Mutating a minibinder against ribosomal-protein-alanine N-acetyltransferase

The target is ribosomal-protein-alanine N-acetyltransferase, possibly just one domain of it. The site centres on a beta strand and takes in the neighbouring loops, strands and helices. All structures and binding outcomes here come from computation, with no experiment behind them.

Target sequence: MCDDRDFWNILAQVELGLETAFISVDRDDRGIAGKFTVYNVLRGSSQSAMLGYNAFLPYAGTGRTWEALVLIVDTCFAAAPHGLELHRLEINCEPENARSIALARRLGFRHEGRSPRFQLLNGRWRDCEKFALTAEEWVPLRCCRPVTSQDPDPR

Starting binder, 69 residues: MDVYPFQPDEDGDYSATIKGDDGLTVELREEDNDLHIEVFDEDGDLLDSVTIEDIEDYDDIQYRIIYIR

Backbone model:
Amino acid sequence: MCDDRDFWNILAQVELGLETAFISVDRDDRGIAGKFTVYNVLRGSSQSAMLGYNAFLPYAGTGRTWEALVLIVDTCFAAAPHGLELHRLEINCEPENARSIALARRLGFRHEGRSPRFQLLNGRWRDCEKFALTAEEWVPLRCCRPVTSQDPDPR
Amino acid sequence: MDVYPFQPDEDGDYSATIKGDDGLTVELREEDNDLHIEVFDEDGDLLDSVTIEDIEDYDDIQYRIIYIR
């Protein structure tokens, strides 16, 4: 049986649609590597959220954002109280943000279209490329063979 | 991993303290629409800090720490 903390965590996450921010900390140098947000959470029959991600400058381009995102997507689809019990995640990127688009594709998100003037950012309505992933489509890296296996380049 | 809703203090600023693995403590504090993040070791010494400027209102947000590498 869950204790009272587990009950309130489950209620806040699953029933009330509480947003979640993840802060990644690097074990090797114990620095703050990035911030990730699970926002615009819709519960009920949707069970969906948007996923945002940002690396801090010392860690940009080091692969740490991808490492964190794998863990975060696992958590988003996992059961409460440790997981968020979401069914669907969305990533919306400006068309010019090639790095964010590449990360979404590498995670397995499907491109669903382009929405003109989708978000207000820095005083302007920005176009967005829209990506989505459902729990059924998510293939955790723990289920894949190591890159150094007998397979050719997995990219 | 414990859930710590971001809570206002007596001055109306939002803050949270999260105990992480290996004796690390992460403190988050909203002030004047900036988010301040600090990591401390088990002796209370500051290891790293970051400020994210111009954050939006974070009512009803929970913070979690993940460790990579």
């Amino acid at each position: 049986m869950c204790d009272d903390r587990d009950f309130w965590n489950i209620l806040a996450q699953v029933e009330l649609g509480l947003e979640t921010a993840f802060i990644s900390v690097d074990r090797d140098d114990r620095g703050i590597a990035g911030k990730f947000t699970v926002y615009n959470v819709l519960r009920g029959s949707s069970q969906s959220a948007m996923l945002g991600y940002n690396a801090f400058l010392p860690y940009a381009g080091t692969g740490r954002t991808w490492e964190a995102l794998v863990l975060i997507v696992d958590t988003c689809f996992a059961a409460a109280p440790h997981g968020l019990e979401l069914h669907r995640l969305e990533i919306n990127c400006e068309p010019e943000n090639a790095r964010s688009i590449a990360l979404a594709r590498r995670l397995g998100f499907r491109h669903e279209g382009r929405s003109p003037r989708f978000q207000l950012l820095n005083g302007r309505w920005r176009d967005c490329e829209k990506f989505a992933l459902t729990a059924e489509e998510w293939v955790p890296l723990r289920c894949c063979r190591p890159v150094t296996s007998q397979d050719p380049d997995p990219r | 991993m414990d859930v710590y809703p971001f809570q206002p203090d007596e001055d109306g600023d939002y803050s949270a303290t999260i105990k992480g693995d290996d004796g690390l403590t992460v403190e988050l504090r909203e002030e004047d629409n900036d988010l301040h993040i600090e990591v401390f070791d088990e002796d209370g010494d500051l290891l790293d800090s970051v400020t994210i400027e111009d954050i939006e209102d974070y009512d009803d947000i929970q913070y979690r720490i993940i460790y990579i590498r």

The binder's last strand, Q62 to I68, pairs with target residues E19 to R27 through backbone hydrogen bonds. Other binder strands cover target I23, I32 and F56, and binder D21 and D22 form salt bridges with target R27. Mutations always refer to the binder, and each trial starts from the best design so far.

Trial 1 combines I61Q, R64L and I66S. Binder I61 grazes the target strand, R64 rests on target T20 and F22 and hydrogen bonds to target Q13 and the H82 backbone, and I66 sits against target F22, S24, A68 and I72. According to the prediction, the set makes the binder worse at holding the target. No reliable pose emerges. Losing the arginine's hydrogen bonds or the isoleucine's bulk could each be responsible.

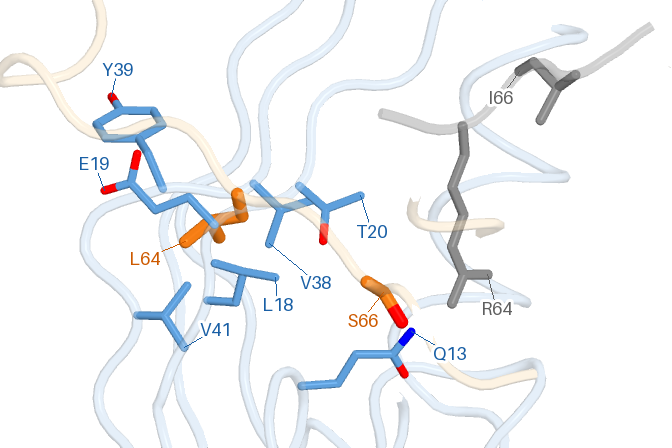
R64L and I66S overlaid on the earlier pose near target Q13, L18 and T20, with old side chains gray, new ones orange and target residues blue. In every panel, a dashed line is a polar contact in that particular model; only those that persist from model to model count as bonds in the text.

Trial 2 makes D22E, E42K and R64I. Binder loop residue D22 pairs with target R27, E42 brushes target R30, and R64 reaches from the pairing strand to target Q13 and H82. The variant's predicted engagement with the target fades sharply. Its placement is uncertain, but isoleucine cannot make arginine's side-chain hydrogen bonds, and a lysine near target R30 may be repelled.

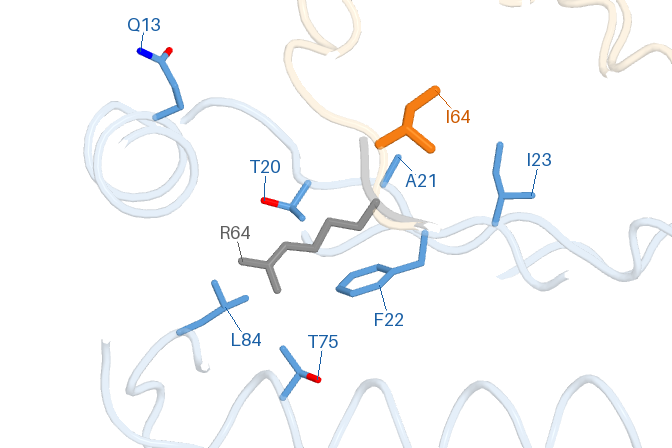
R64I with target Q13, T20 and F22.

Trial 3 is I68V, at the end of the pairing strand, where the isoleucine leans on target helix residues R64, E67 and A68. The model estimates that I68V boosts binding, so it is carried forward. Valine keeps those contacts and the backbone bonds to target V25 and R27. Elsewhere, binder M1 gains target H82 and Y63 gains target I23, while the salt bridges from binder D22 to target R27 and binder R69 to target D26 disappear. The smaller side chain may let the strand settle more comfortably beside the helix.

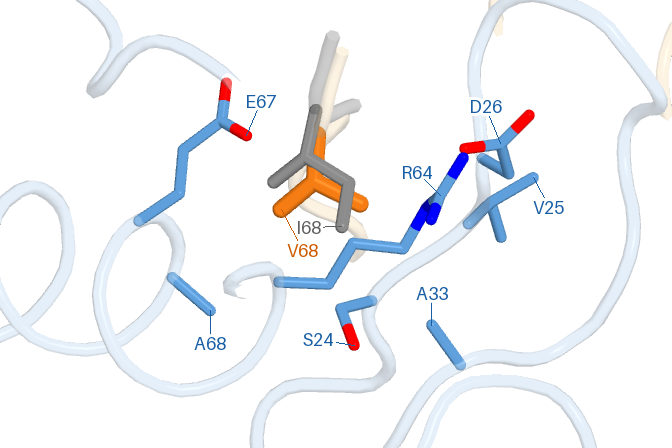
I68V with target V25, R64, E67 and A68.

Trial 4 brings L28M, Q62N and Y67D. Binder L28 touches target I23, Q62 lies against target Q13 and L18, and Y67 covers target V25 and R27. The computed binding call is a large loss. There is no dependable pose to inspect, though replacing an aromatic ring with a charge beside target V25 is a plausible cost.

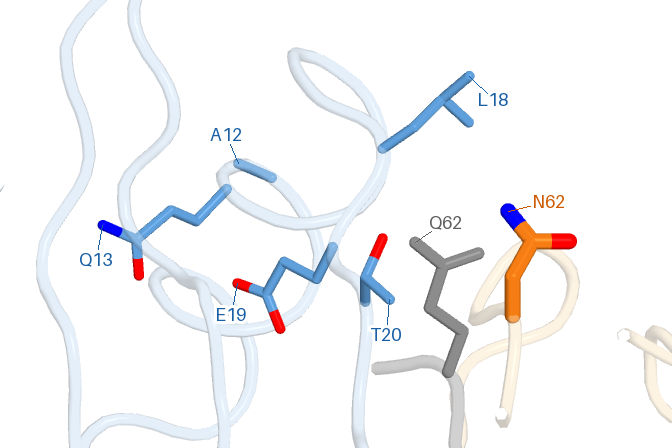
Q62N with target Q13, L18 and E19.

Trial 5 tests R64N alone. The binder's arginine lies over target T20 and F22 and bonds to the target H82 backbone. In terms of predicted binding, R64N is a step backward from the best design so far. Asparagine preserves the strand pairing and the contact with target F22 but loses T20 and H82. The pose shifts, and binder D21 parts from target R27. This suggests the position needs reach as well as polarity.

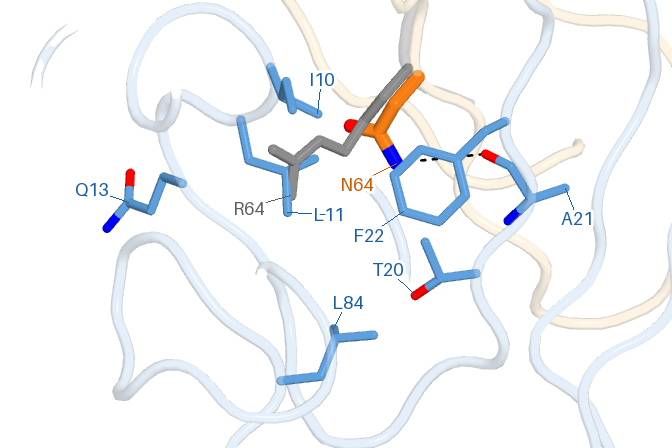
R64N with target T20, A21 and F22.

Trial 6 changes three strands with L35F, D48E and Y63R. Binder L35 meets target K35, D48 fits against target G31 and bonds to the I32 backbone, and Y63 covers target A21 and I23. Modelled binding strength seems far lower than for the best design so far. The variant cannot be placed with confidence. Glutamate may be too long for that backbone bond, or arginine may suit the nonpolar patch poorly.

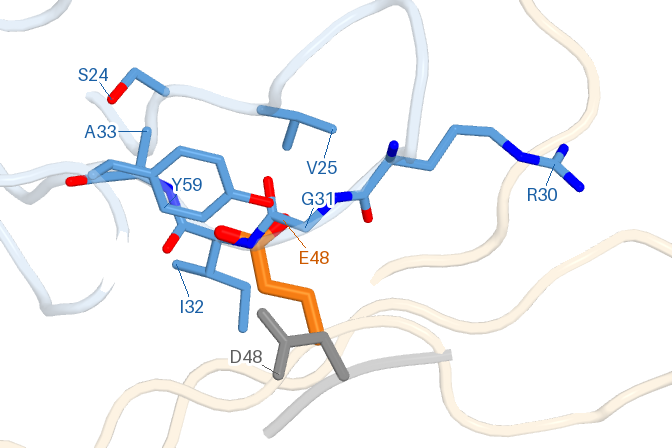
D48E overlaid on the earlier pose near target R30, G31 and I32.

Trial 7 makes L28I, E38L and R64M. Binder L28 contacts target I23, E38 has no regular partner, and R64 spans target T20, F22 and H82. The prediction is that this binder is worse at holding the target. In a shifted pose, binder I28 only grazes target I23 and L38 only grazes target I32. Methionine lies on target V14, T20 and F22 without bonding to H82, so nonpolar length may be an incomplete substitute for arginine.

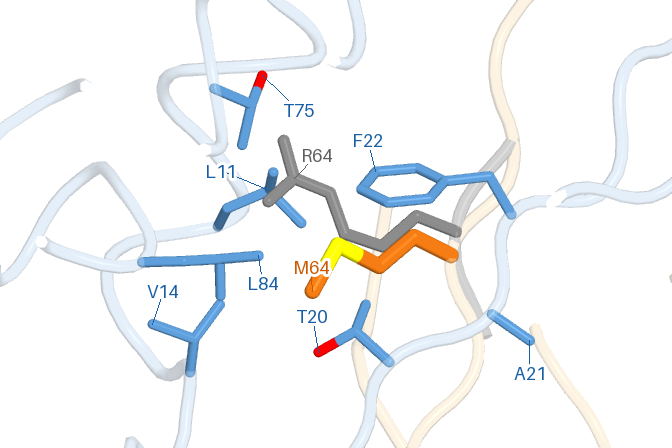
R64M with target V14, T20 and F22.

Trial 8 is Q7P, in the binder's first strand, where the glutamine has no lasting target contact. Engagement with the target likely fades, by the model's account. Proline makes no lasting contact either, but binder I61 loses target A21 and binder R69 approaches the like-charged target R64. Proline lacks a backbone NH and may distort the binder's sheet, an indirect effect the contacts cannot confirm.

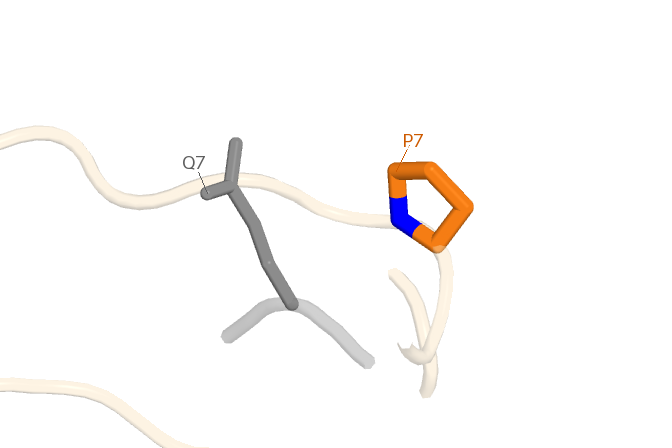
Q7P with the old binder overlaid on the new pose and no target residue near enough to draw.

Trial 9 combines E27K, Y63F and R64V. Binder E27 has no steady partner, Y63 covers target A21 and I23, and R64 touches target T20, F22 and H82. The model estimates that binding is greatly diminished. Binder K27 stays off the interface, F63 loses target I23, and V64 loses target T20 and H82. The backbone pairing at position 64 survives, which suggests that side-chain reach matters too.

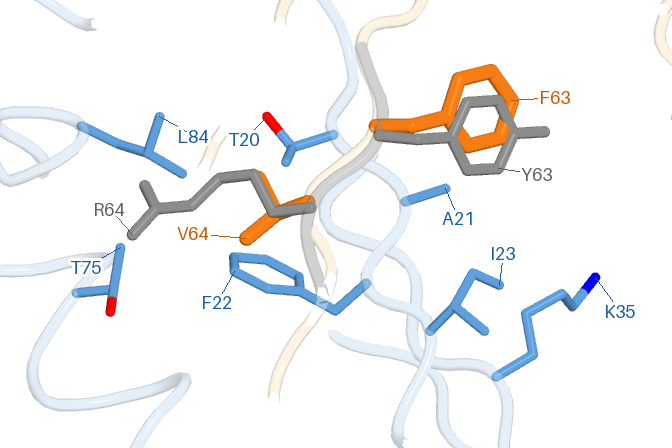
R64V and Y63F with target A21, F22 and I23.

Trial 10 makes I37L, D60H and Q62N. Binder I37 bridges target I23 and I32, loop residue D60 touches target L18, and Q62 meets target Q13 and L18. The predicted binding call is a heavy loss. Each replacement gives up a target contact: L37 loses I32, H60 loses L18 and N62 loses Q13. Thinner packing is a likely cause, though the blame cannot be divided.

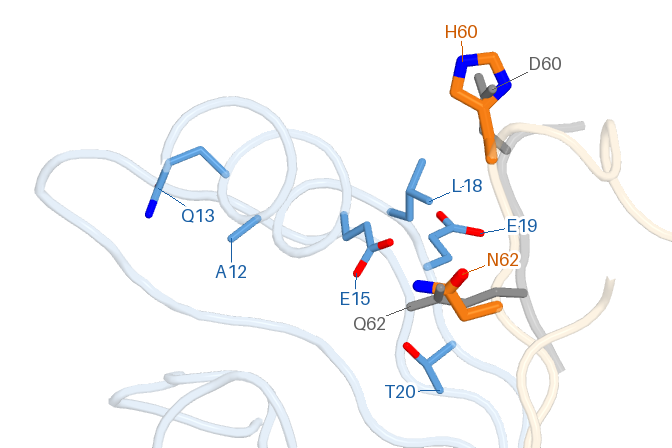
Q62N and D60H with target Q13, L18 and E19.

Trial 11 is D21P, in the binder's second strand, where the aspartate forms a salt bridge with target R27. For computed binding, this is a step back from the best design so far. Proline hardly reaches that arginine, and binder Y63 loses target I23. The missing charge pair is the simplest explanation, with backbone strain a possible addition.

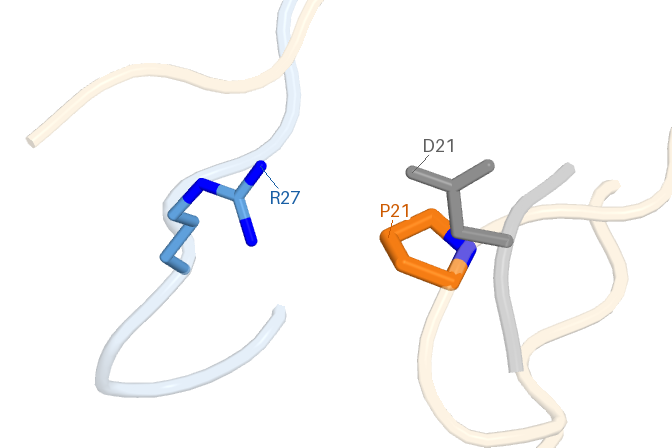
D21P with target R27.

Trial 12 brings V39D, D41L and Q62Y. Binder V39 rests on target I32, D41 skims target R30, and Q62 lies against target Q13 and L18. Predicted binding strength seems much lower than for the best design so far. No trustworthy pose results. A carboxylate against target I32 is probably costly, and tyrosine may crowd the glutamine's space.

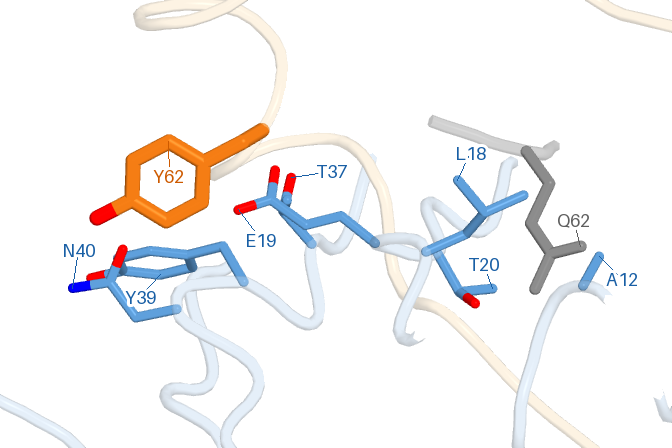
Q62Y overlaid on the earlier pose near target L18, E19 and T20.

Trial 13 makes L24D, E31V and I65V. In the binder's third strand, L24 touches target R30 and E31 has no stable contact, while I65 in the pairing strand meets target V25. According to the prediction, the set makes the binder better at holding the target, and all three are kept. Binder D24 still lies against target R30 and adds a salt bridge to it. Binder V31 stays off the interface, and V65 only brushes target I23 and V25. The new charge pair is an appealing explanation, but L24D is not tested alone.

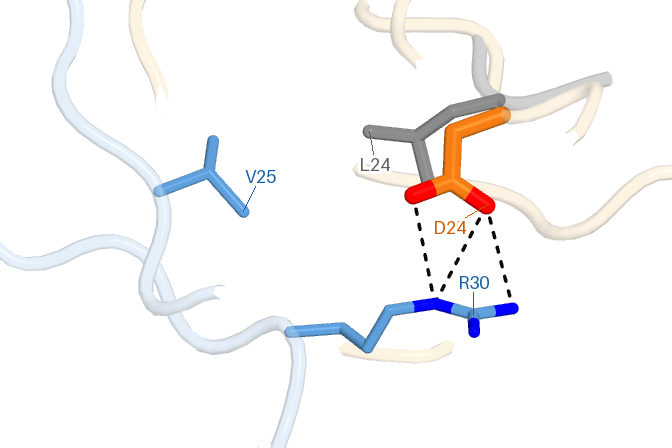
L24D with target V25 and R30.

Trial 14 is D60F, in the loop leading into the pairing strand. The aspartate touches target L18 and shares a backbone bond with target E19. The variant's engagement is expected to fade. Phenylalanine keeps both contacts, while binder Q62 gains a bond to the target E15 backbone and binder L35 loses target K35. The local contacts do not explain the result, though aspartate may better suit the loop's shape.

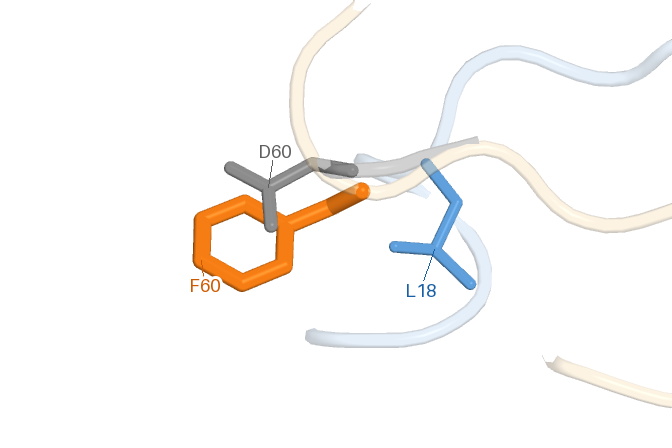
D60F with target L18.

Trial 15 combines L35R, L47W and D60M, whose original side chains touch target K35, R30 and L18, respectively. The model estimates a steep drop in binding. Binder W47 and M60 retain their partners, but R35 leaves the target lysine, plausibly through charge repulsion. Binder D21 also loses its salt bridge to target R27, and binder L28 loses target I23.

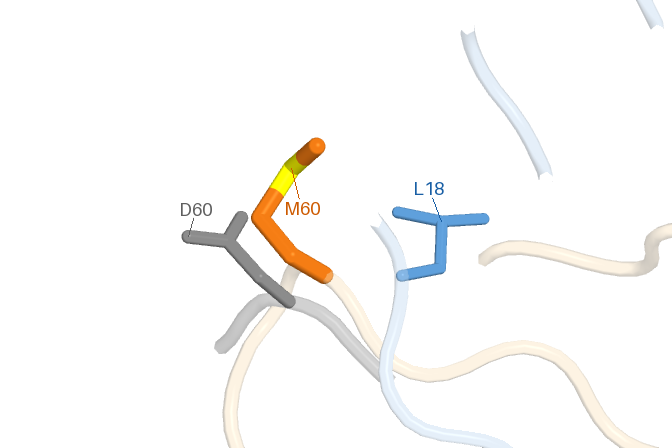
D60M with target L18.

Trial 16 makes D21S, S49V and D60K. Binder D21 pairs with target R27, S49 grazes target I32, and D60 meets target L18 and E19. The computed call is a large loss of binding. The pose is unresolved, but serine cannot supply the salt bridge, and the lysine may add to the damage by disturbing the loop.

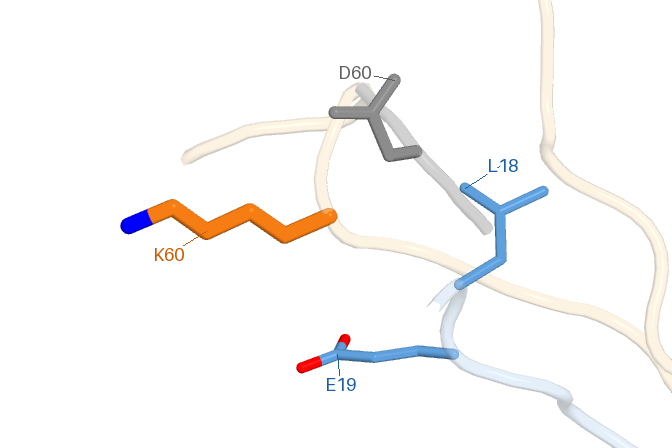
D60K overlaid on the earlier pose near target L18 and E19.

Trial 17 tests I66R alone. The isoleucine pairs through its backbone with target I23 and V25 and tucks its side chain against target S24, A68 and I72. In terms of predicted binding, I66R is a long step backward from the best design so far. The model finds no convincing placement. A long, charged side chain probably cannot fit this largely nonpolar space between the target's strand and helix.

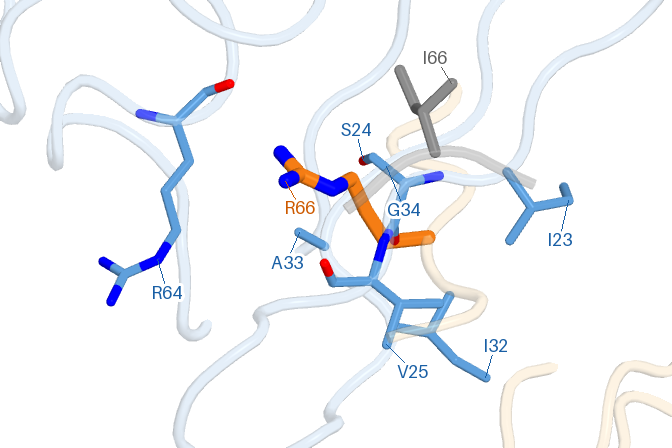
I66R overlaid on the earlier pose near target I23, S24 and V25.

Trial 18 brings A16L, E30N and I61T. Binder strand residues A16 and E30 have no steady target contact, while loop residue I61 lies along target E19, T20 and A21. Modelled binding strength seems higher than for the best design so far, so all three are carried forward. Binder L16 and N30 remain off the interface, and T61 keeps only target T20. Binder R69 gains a salt bridge with target E67, although D60 loses its backbone bond to target E19 and Y63 loses target I23. These mixed changes offer no clear explanation, and effects within the binder's own fold may contribute.

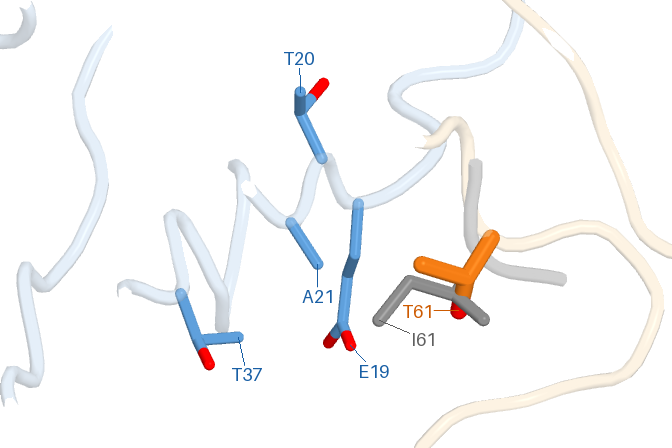
I61T with target E19, T20 and A21.

Trial 19 makes D21E, Y67W and V68Y. Binder D21 pairs with target R27, Y67 covers target V25 and R27, and V68 meets target R64, E67 and A68. The prediction is that this binder is far worse at holding the target. Glutamate keeps the salt bridge, tryptophan stays on target V25 but meets R27 through a backbone hydrogen bond, and tyrosine gains target S24 and V25 while losing A68. Binder I66 also loses target A68, and binder D57 loses its salt bridge to target K35. The larger rings may push the strand away from the helix.

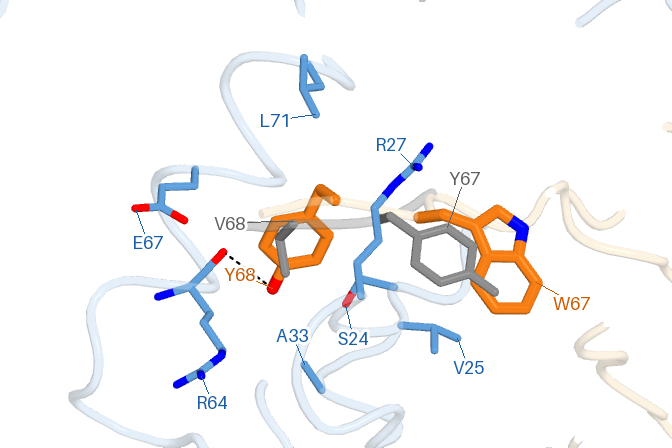
V68Y and Y67W with target V25, R27, R64 and E67.

The best design overall comes from trial 18 and carries A16L, L24D, E30N, E31V, I61T, I65V and I68V. It is predicted to bind far better than the starting design, and its interface is modelled with confidence.

Final binder: MDVYPFQPDEDGDYSLTIKGDDGDTVELRNVDNDLHIEVFDEDGDLLDSVTIEDIEDYDDTQYRVIYVR

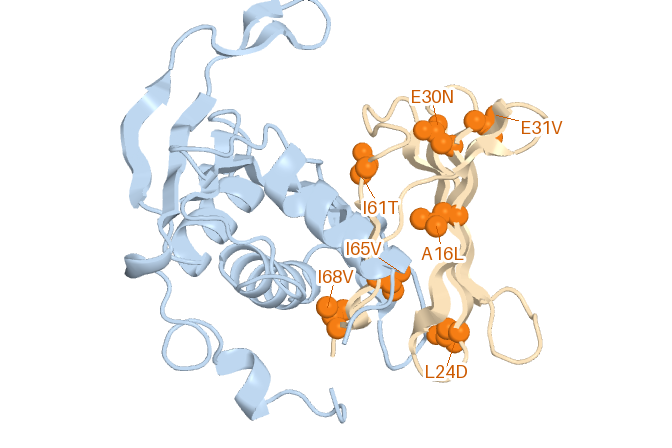
The whole final complex, with the target pale blue, the binder pale orange and side chains that differ from the start as orange spheres.

For this target, the predictions favor a binder whose residues 62 to 68 pair with target E19 to R27. Along that binder strand they favor glutamine at 62, arginine at 64 to cover target F22 and reach the H82 backbone, isoleucine at 66 between the target's strand and helix, and a compact valine at 68. Tyrosines at 63 and 67 cover target A21 and V25, although they, like Q62, are only ever changed alongside other residues.

Around the strand, the favored design uses aliphatic side chains at binder positions 28, 35, 37, 39, 50 and 52 to cover target I23, I32, K35 and F56. Binder aspartates at 21, 24 and 57 pair with target R27, R30 and K35, and those at 48 and 60 look worth keeping. The predictions argue against replacing binder R64 with a shorter or nonpolar residue, putting a charge at 66, or placing proline in the strands at 7 or 21. Less directly, they also discourage charges on the nonpolar patches, a positive residue facing target K35, and extra bulk at binder positions 67 and 68.